# An antibody Fv against a phage gp6-like head-tail connector protein

Target, the phage gp6-like head-tail connector protein: MLDLTRTKSYLQVDFEDDDDFINLLVNASYIYLQNCTGKDFSQINNSLADLFCLALIKECYDNRDLTVAKAGDKLRHVMQSILIQLTYN

Starting antibody, heavy-chain and light-chain variable domains: VH: QVQLVQSGAEVKKPGSSVKVSCKASGYNIALHFMNWVRQAPGQGLEWMGEISALLDSAYYNEKFKAKATITADKSTSTAYMELSSLRSEDTAVYYCARLGFNSPDGFDYWGQGTTVTVSS VL: DIQMTQSPSSLSASVGDRVTITCRASQDISKDLNWYQQKPGKAPKLLIYYANNLQSGVPSRFSGSGSGTDFTFTISSLQPEDIATYFCQQSKRLPWTFGGGTKVEIK

Here is the predicted structure of the unmutated complex.
């Protein structure tokens, strides 16, 4: 599961003002992934799950929004491919 | 077939820099974190950092944050690591390594290594 | 950072011997531990992931066990081609950290 420091590095955030919001996004992203896959990736380390959650967190952080529906077309296609892999592996 | 091919050996003087390349083939580099691991002569392995080519951003081991710059180019499927202000203690073999999909992940494919020798 | 203490640092054994290497984590890492083999002049090769799962193509004489902080790697019958340095690596929490290695030689 992602931690705050790793996540902030990938968001390119070097200040602390949004830490509570970023932690909310981290938790929400793993819940979303569990709902999509039927698997709880917050209890196991998986780099593809972490990548999916990072991509989702970045999109939500940049838009200040908790929904994946606003992700761009290219990112949505990659994320759907990742979801299929995580679901059926 | 997954393969990681690194650039050739380098001999450098103190104070210079070096950029090591790692060309990936047989998979989509956007789907895996790429990692850099160093091994000084006769020593163990040290993780230096990772990069996501998908997110175009890196995360560093704090020990190497001022020494290394990790980048990736999706269009050429190549990761890079640049080492700055080289010193004799930077003499090592540098590996790129792909993080696998299994849970928990291991480094399932490694480059052949790039020897960097720093001497006056 | 999670420190990985590996022992012994080196050993010498005969062909056919059972070889045991241990790895201790400075904190609970569950089963998030991998084992690598590095032959002289070569890159490391993943042998075992998640403490006890054999990577595809790895001979069955290699095995791993353990959970929490104490882990064991075993070669049931040492072969000449097993001359290498073996490393554990924790995959619980960044930064990823390796044990100091165990150099295995034939008597």
């Amino acid at each position: 599961m992602l931690d705050l420091t790793r996540t902030k590095s990938y968001l390119q955030v070097d200040f602390e003002d949004d830490d509570d919001f970023i932690n909310l996004l981290v938790n929400a992203s793993y819940i979303y992934l569990q709902n999509c896959t039927g698997k709880d990736f917050s209890q196991i380390n998986n780099s593809l799950a972490d990548l999916f959650c990072l991509a989702l967190i970045k999109e939500c952080y940049d838009n200040r929004d908790l929904t994946v529906a606003k992700a761009g077309d290219k990112l949505r296609h990659v994320m759907q491919s990742i979801l299929i892999q995580l679901t059926y592996n | 077939q997954v393969q990681l091919v690194q650039s050739g050996a380098e001999v450098k003087k103190p104070g210079s820099s070096v950029k090591v390349s790692c060309k990936a083939s047989g998979y989509n580099i956007a789907l895996h974190f790429m990692n850099w691991v160093r091994q000084a002569p006769g020593q163990g392995l040290e993780w230096m950092g990772e990069i996501s080519a998908l997110l175009d951003s890196a995360y560093y081991n704090e020990k190497f944050k001022a020494k290394a710059t990790i980048t990736a180019d999706k269009s050429t499927s190549t990761a890079y690591m640049e080492l700055s202000s080289l010193r004799s203690e930077d003499t090592a073999v540098y590996y790129c390594a792909r993080l696998g999909f299994n849970s928990p992940d291991g480094f399932d494919y490694w480059g052949q290594g790039t020897t960097v020798t720093v001497s006056s | 950072d999670i420190q990985m203490t590996q022992s012994p640092s080196s050993l010498s054994a005969s062909v056919g011997d059972r070889v045991t290497i241990t790895c201790r984590a400075s904190q609970d890492i569950s089963k998030d531990l991998n084992w690598y083999q590095q032959k002289p002049g070569k890159a490391p090769k993943l042998l075992i992931y998640y403490a006890n799962n054999l990577q595809s193509g790895v001979p069955s004489r290699f095995s791993g066990s353990g959970s929490g902080t104490d882990f064991t790697f075993t070669i049931s019958s040492l072969q000449p081609e097993d001359i290498a340095t073996y490393f554990c690596q924790q995959s619980k929490r960044l930064p990823w950290t390796f044990g100091g290695g165990t150099k295995v030689e034939i008597k």

The site is mostly helical. It includes the target's Arg6, Ser9 and Tyr10, a stretch from Ser47 to Ala55, and another from Val78 to Leu86, along with a loop at Ile44, Asn45 and Asn46. Numbering is sequential along each chain, and antibody residues are marked heavy-chain or light-chain.

All structures and binding outcomes here come from computation, not measurement. Each mutant is built on, and compared with, the best design so far, called the incumbent.

## Target Tyr10 and the Asn45 loop

Q: Heavy-chain Ser52, in CDR-H2, lies against target Tyr10, and the backbone of light-chain Ser91, in CDR-L3, hydrogen-bonds to target Asn45. What happens with leucine in place of Ser52 and phenylalanine in place of Ser91?

A: Computed binding goes down sharply, and the mutant has no reliable placement on the target. Either larger side chain could crowd the interface.

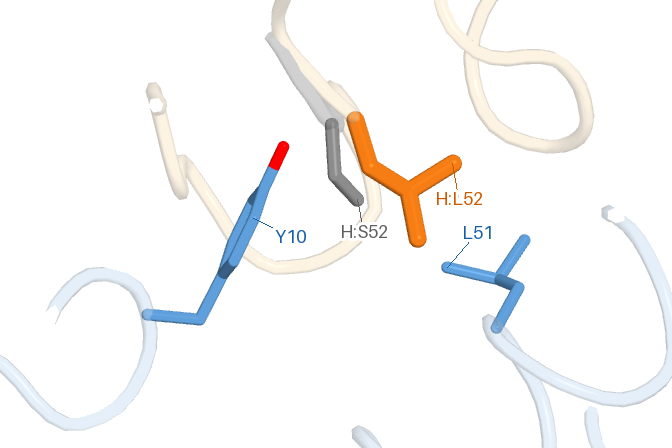
Leucine in place of heavy-chain Ser52 near target Tyr10 and Leu51, overlaid on the incumbent's pose, with the old side chain gray, the new one orange and the target blue. These views use one predicted model apiece and draw its polar contacts as dashes; the discussion ignores those that don't recur across predictions.

Q: What does threonine in place of heavy-chain Ser52, beside target Tyr10, do alone?

A: It is predicted to impair binding severely, again leaving the pose uncertain. Threonine keeps the hydroxyl and adds only a methyl branch, so space here is probably tight.

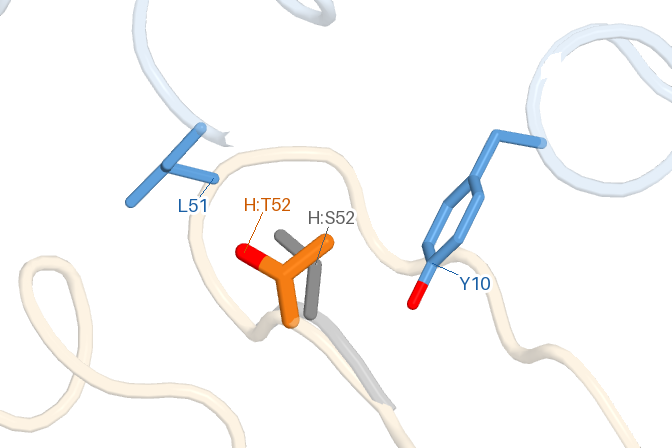
Threonine in place of heavy-chain Ser52, with target Tyr10 and Leu51.

Q: The backbone of heavy-chain Ala58 hydrogen-bonds to target Ser9. In CDR-H3, Gly100 and Asp105 bond to target Ser47, and Pro104 grazes target Asn45. How does a mutant fare with leucine in place of Ala58, glutamine in place of Gly100, histidine in place of Pro104 and tyrosine in place of Asp105?

A: Computed binding goes far down, with no dependable pose. Every replacement is larger, and the added bulk may disrupt the polar contacts, but no single change can be blamed.

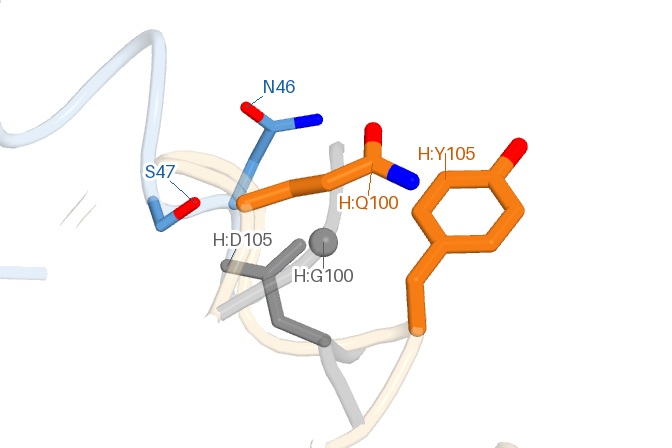
Tyrosine in place of heavy-chain Asp105 and glutamine in place of Gly100 near target Asn46 and Ser47, overlaid on the incumbent's pose.

Q: Light-chain Asp32, in CDR-L1, hydrogen-bonds to target Asn45. What follows from tyrosine in place of Asp32?

A: The change is predicted to improve binding, and this mutant becomes the incumbent. Tyrosine rests against Asn45 and hydrogen-bonds to its backbone. Covering the loop while keeping a polar link apparently outweighs the loss of the bonds from heavy-chain Gly100 and Asp105 to target Ser47.

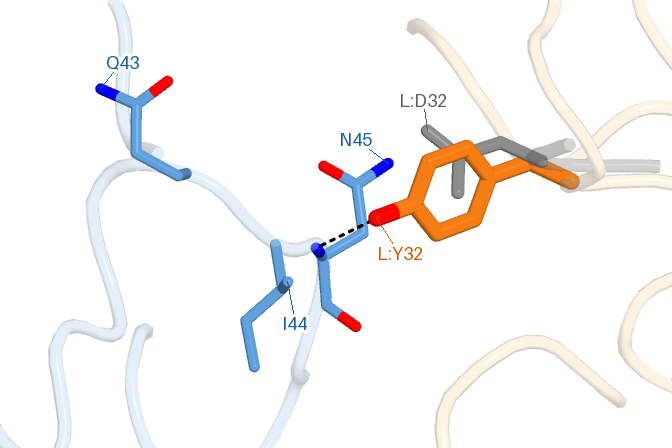
Tyrosine in place of light-chain Asp32, with target Gln43, Ile44 and Asn45.

## The helical face around target Arg6, Ser47 and Leu51

Q: Heavy-chain Tyr59 lies across target Thr5, Arg6, Ser9 and Tyr10, while heavy-chain Gly100 now only brushes target Ser47. What about glutamine in place of Tyr59 and serine in place of Gly100?

A: Computed binding goes down steeply. Gln59 hydrogen-bonds to Ser9, the backbone of Ser100 bonds to Ser47, and CDR-H3 gains further bonds. However, Gln59 does not cover Thr5 or Arg6, and heavy-chain Phe33, Ser52 and Ser57 lose contacts. The new bonds probably cannot repay the lost packing, though the changes are not separated.

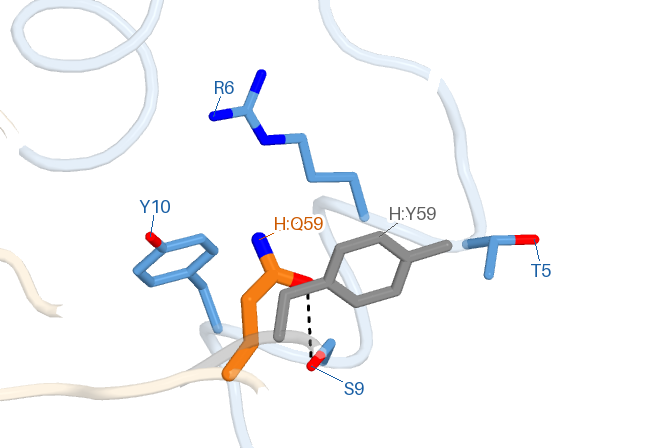
Glutamine in place of heavy-chain Tyr59, with target Thr5, Arg6, Ser9 and Tyr10.

Q: Heavy-chain Phe101 contacts target Leu48 and Gln85. Light-chain Leu94 meets target Arg6, while light-chain Arg93 and Trp96 have no lasting target contact. What results from glycine in place of Phe101, lysine in place of Arg93, methionine in place of Leu94 and phenylalanine in place of Trp96?

A: Computed binding goes up, and all four changes carry forward. The backbones of heavy-chain Gly101 and Gly100 both bond to target Ser47. Met94 still meets Arg6, and Lys93 and Phe96 make no lasting contact. Removing the ring at 101 may let CDR-H3 settle closer, but the gain belongs to the set.

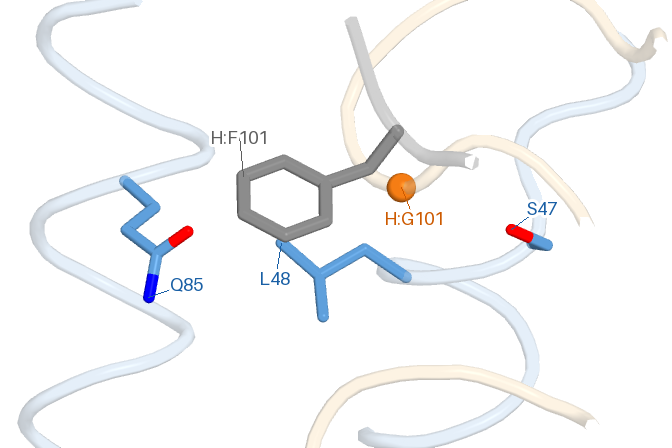
Glycine in place of heavy-chain Phe101, with target Ser47, Leu48 and Gln85.

Q: Heavy-chain Glu50 forms a salt bridge with target Arg6, and both hydrogen-bonds to and leans on target Tyr10. What is the effect of methionine in place of Glu50?

A: It is predicted to impair binding greatly, and no convincing pose emerges. Methionine has similar reach but lacks the carboxylate, which likely anchors both partners.

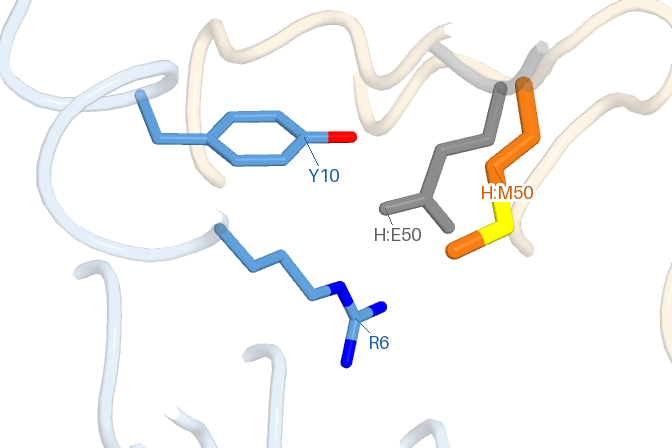
Methionine in place of heavy-chain Glu50 near target Arg6 and Tyr10, overlaid on the incumbent's pose.

Q: Heavy-chain Leu31 touches target Ile82, Leu54 touches target Leu51, Leu75 and Val78, Tyr59 covers the patch from target Thr5 to Tyr10, and Pro104 grazes target Asn45. What happens with methionine in place of Leu31, aspartate in place of both Leu54 and Tyr59, and leucine in place of Pro104?

A: Computed binding goes down heavily, and the complex cannot be placed reliably. The aspartates are plausible causes, since they put charge where nonpolar surfaces met, but neither is tested alone.

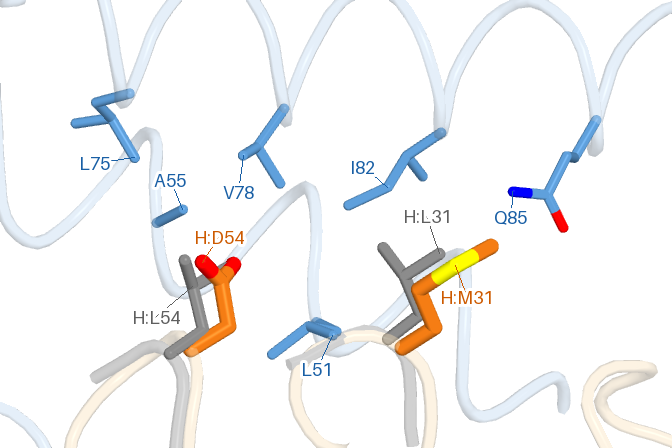
Methionine in place of heavy-chain Leu31 and aspartate in place of Leu54 near target Leu51, Leu75, Val78 and Ile82, overlaid on the incumbent's pose.

## CDR-H2 and its neighbours

Q: Heavy-chain Ala58 and Gly100 bond through their backbones to target Ser9 and Ser47, respectively. How do serine in place of Ala58 and threonine in place of Gly100 fare?

A: The pair is predicted to improve binding and joins the incumbent. Both backbone bonds persist, so the contacts do not explain the gain. One of these small side chains may help steady its loop.

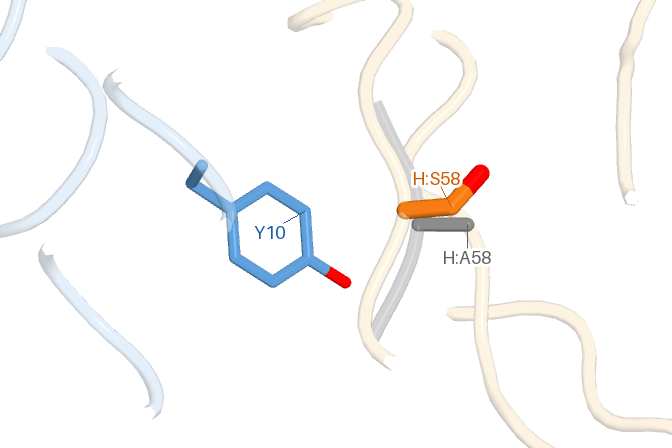
Serine in place of heavy-chain Ala58, with target Tyr10.

Q: Heavy-chain Leu31 rests on target Ile82, and heavy-chain Ser52 on target Tyr10. What comes of asparagine in place of Leu31 and isoleucine in place of Ser52?

A: Computed binding goes down by a wide margin, with no trustworthy pose. Like leucine and threonine, isoleucine may be too large for position 52. A polar asparagine facing Ile82 could also contribute.

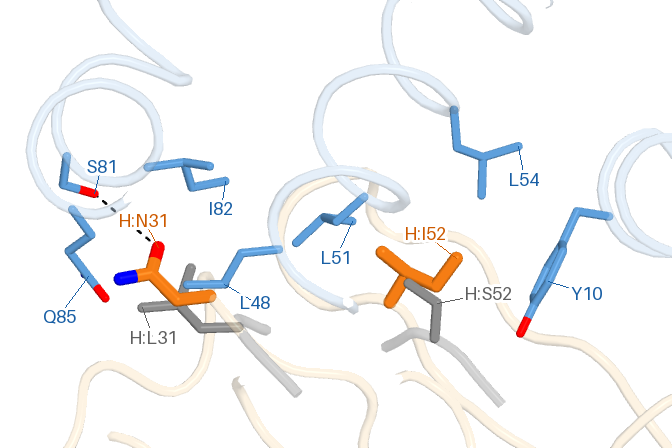
Asparagine in place of heavy-chain Leu31 and isoleucine in place of Ser52, with target residues including Tyr10, Leu51 and Ile82.

Q: Heavy-chain Ser57 hydrogen-bonds to the backbone of target Ser9 and Tyr10 and also lies against Tyr10. What does glycine in place of Ser57 do?

A: Computed binding goes up, making this mutant the incumbent. Gly57 hardly reaches Tyr10 and the serine's bonds are gone, so the contacts offer no explanation. Glycine may allow CDR-H2 a more comfortable backbone shape.

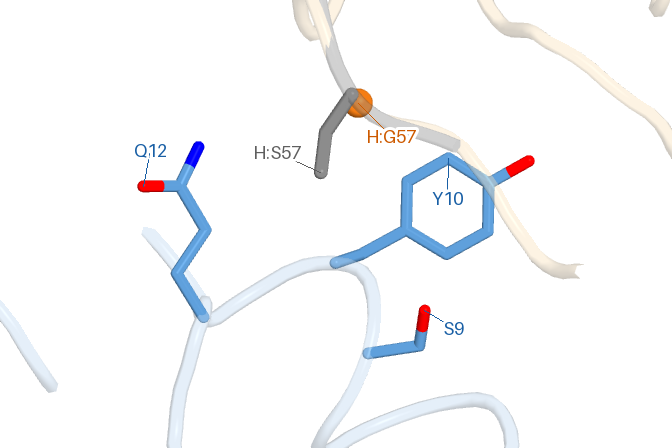
Glycine in place of heavy-chain Ser57, with target Ser9, Tyr10 and Gln12.

## The light-chain edge and the heavy-chain loops

Q: Light-chain Met94 sits against target Arg6. What happens with glutamate in place of Met94?

A: Computed binding stays about level, and the incumbent keeps methionine. Glu94 retains the contact and adds a salt bridge to Arg6, while light-chain Lys93 forms one with target Asp3. The cost of drawing these charges out of water may cancel their benefit.

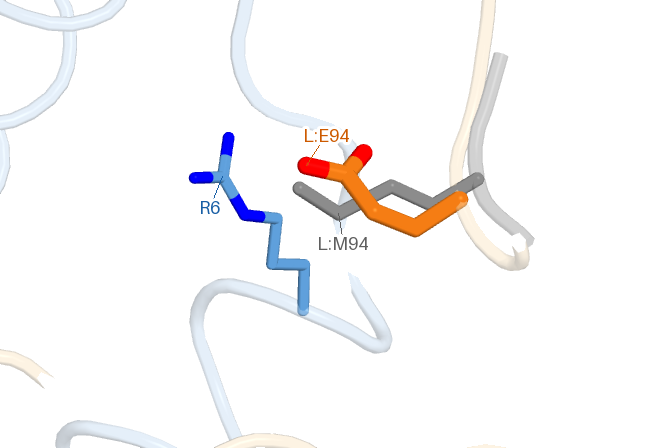
Glutamate in place of light-chain Met94, with target Arg6.

Q: Heavy-chain Asp56 skims target Gln12, Ser58 bonds to target Ser9, and Pro104 skims target Asn45. Light-chain Tyr32 covers target Ile44 and Asn45 and bonds to the latter's backbone. What about lysine in place of Asp56, alanine in place of Ser58, glutamine in place of Pro104 and phenylalanine in place of Tyr32?

A: Together they are predicted to impair binding severely. The three heavy-chain replacements keep their predecessors' contacts, while Phe32 keeps the packing but loses the hydrogen bond. Heavy-chain Thr100 also lets go of target Ser47, and Asn102 of target Asn46 and Leu48. The missing hydroxyl or a loosened CDR-H3 could be responsible.

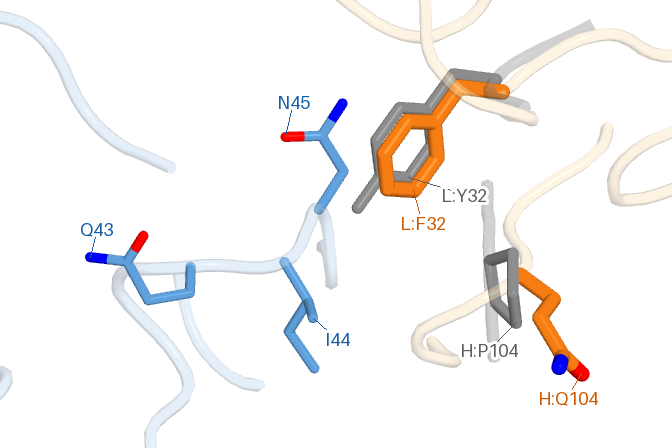
Phenylalanine in place of light-chain Tyr32 and glutamine in place of heavy-chain Pro104, with target Gln43, Ile44 and Asn45.

Q: Heavy-chain Leu55 nestles among target Tyr10, Leu51, Leu54 and Ala55. How does phenylalanine in place of Leu55 compare?

A: Computed binding goes down. Phe55 keeps the other contacts but misses Tyr10, and heavy-chain Leu54 loses target Leu51. The flat ring probably fits this hydrophobic patch less well than leucine's branched tip.

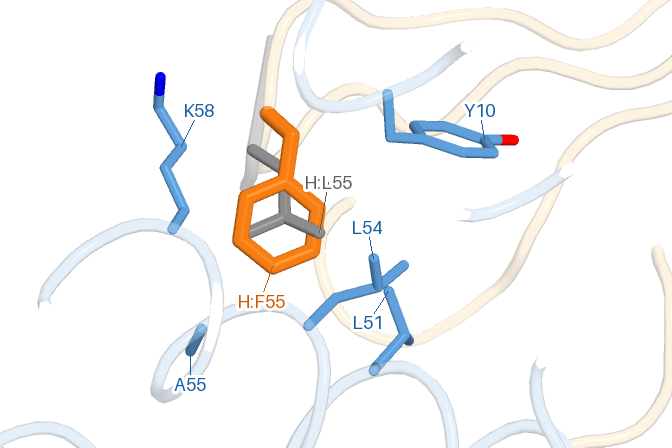
Phenylalanine in place of heavy-chain Leu55, with target Tyr10, Leu51, Leu54, Ala55 and Lys58.

Q: Heavy-chain Tyr59 spans target Thr5, Arg6, Ser9 and Tyr10, and the backbone of heavy-chain Gly101 bonds to target Ser47. What follows from glutamine in place of Tyr59 and tyrosine in place of Gly101?

A: A large impairment of binding is predicted. Gln59 reaches only Arg6 and Ser9, Tyr101 trades the Ser47 bond for contact with target Leu48, and heavy-chain Ser58 loses its bond to Ser9. This fits a preference for a ring at 59 and little bulk at 101, without isolating either.

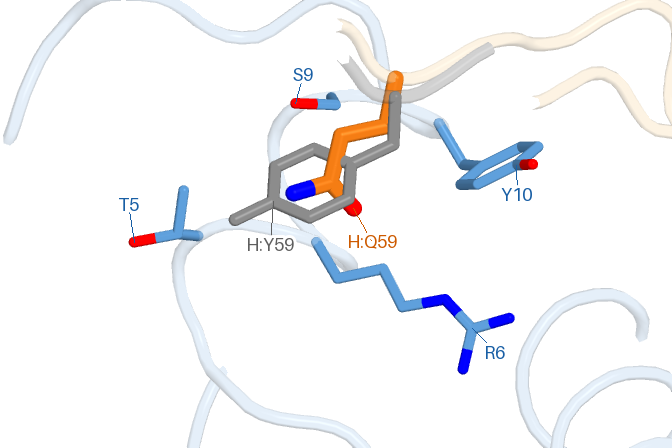
Glutamine in place of heavy-chain Tyr59, with target Thr5, Arg6, Ser9 and Tyr10.

Q: The backbone of heavy-chain Thr100 bonds to target Ser47. What is the result of histidine in place of Thr100?

A: Computed binding goes down, and threonine stays. The backbone bond survives and heavy-chain Leu54 gains contact with target Leu75 and Val78, so the contacts do not account for the drop. The ring may suit the shape of CDR-H3 less well.

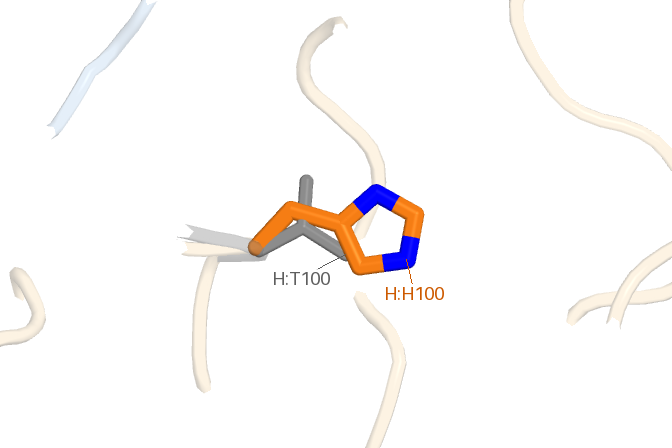
Histidine in place of heavy-chain Thr100, with no target residue near enough to be drawn.

## The whole interface

The best design is the incumbent that gained Gly57: VH: QVQLVQSGAEVKKPGSSVKVSCKASGYNIALHFMNWVRQAPGQGLEWMGEISALLDGSYYNEKFKAKATITADKSTSTAYMELSSLRSEDTAVYYCARLTGNSPDGFDYWGQGTTVTVSS VL: DIQMTQSPSSLSASVGDRVTITCRASQDISKYLNWYQQKPGKAPKLLIYYANNLQSGVPSRFSGSGSGTDFTFTISSLQPEDIATYFCQQSKKMPFTFGGGTKVEIK

It carries heavy-chain Gly57, Ser58, Thr100 and Gly101, with light-chain Tyr32, Lys93, Met94 and Phe96. Its computed binding is far above that of the start, and its interface is modelled with confidence.

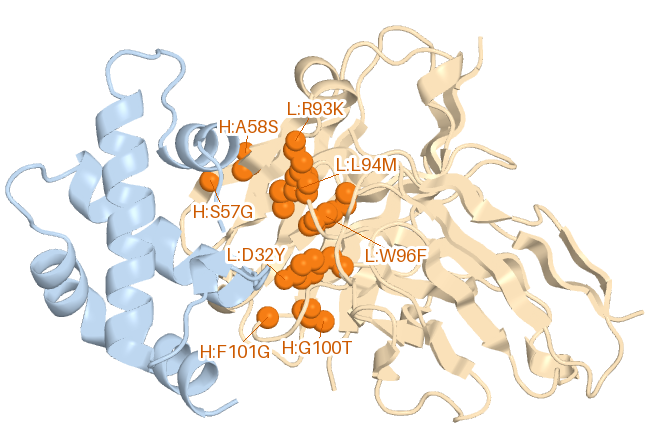
The final complex, with the target pale blue, the antibody pale orange and the side chains that differ from the start as orange spheres.

Around target Arg6 and Tyr10, the predictions favor a carboxylate at heavy-chain 50, serine at 52, glycine at 57 and, on evidence from combined changes, tyrosine at 59. The hydrophobic face around target Leu51 is met by heavy-chain Phe33, Leu54 and Leu55, with leucine preferred to phenylalanine at 55, while Leu31 covers target Ile82.

At target Ser47, the favored arrangement is backbone bonding from small residues at heavy-chain 100 and 101, supported by Asp105, with Asn102 reaching target Asn46 and Gln85. The Asn45 loop is best served by light-chain Tyr32, which offers both a ring and a hydroxyl.

The predictions argue against enlarging heavy-chain 52, removing the charge at 50 or putting a ring at 100. Less certainly, they discourage a ring at 101 and polar replacements at 31, 54 and 59. Extra salt bridges from light-chain 93 and 94 bring no predicted gain.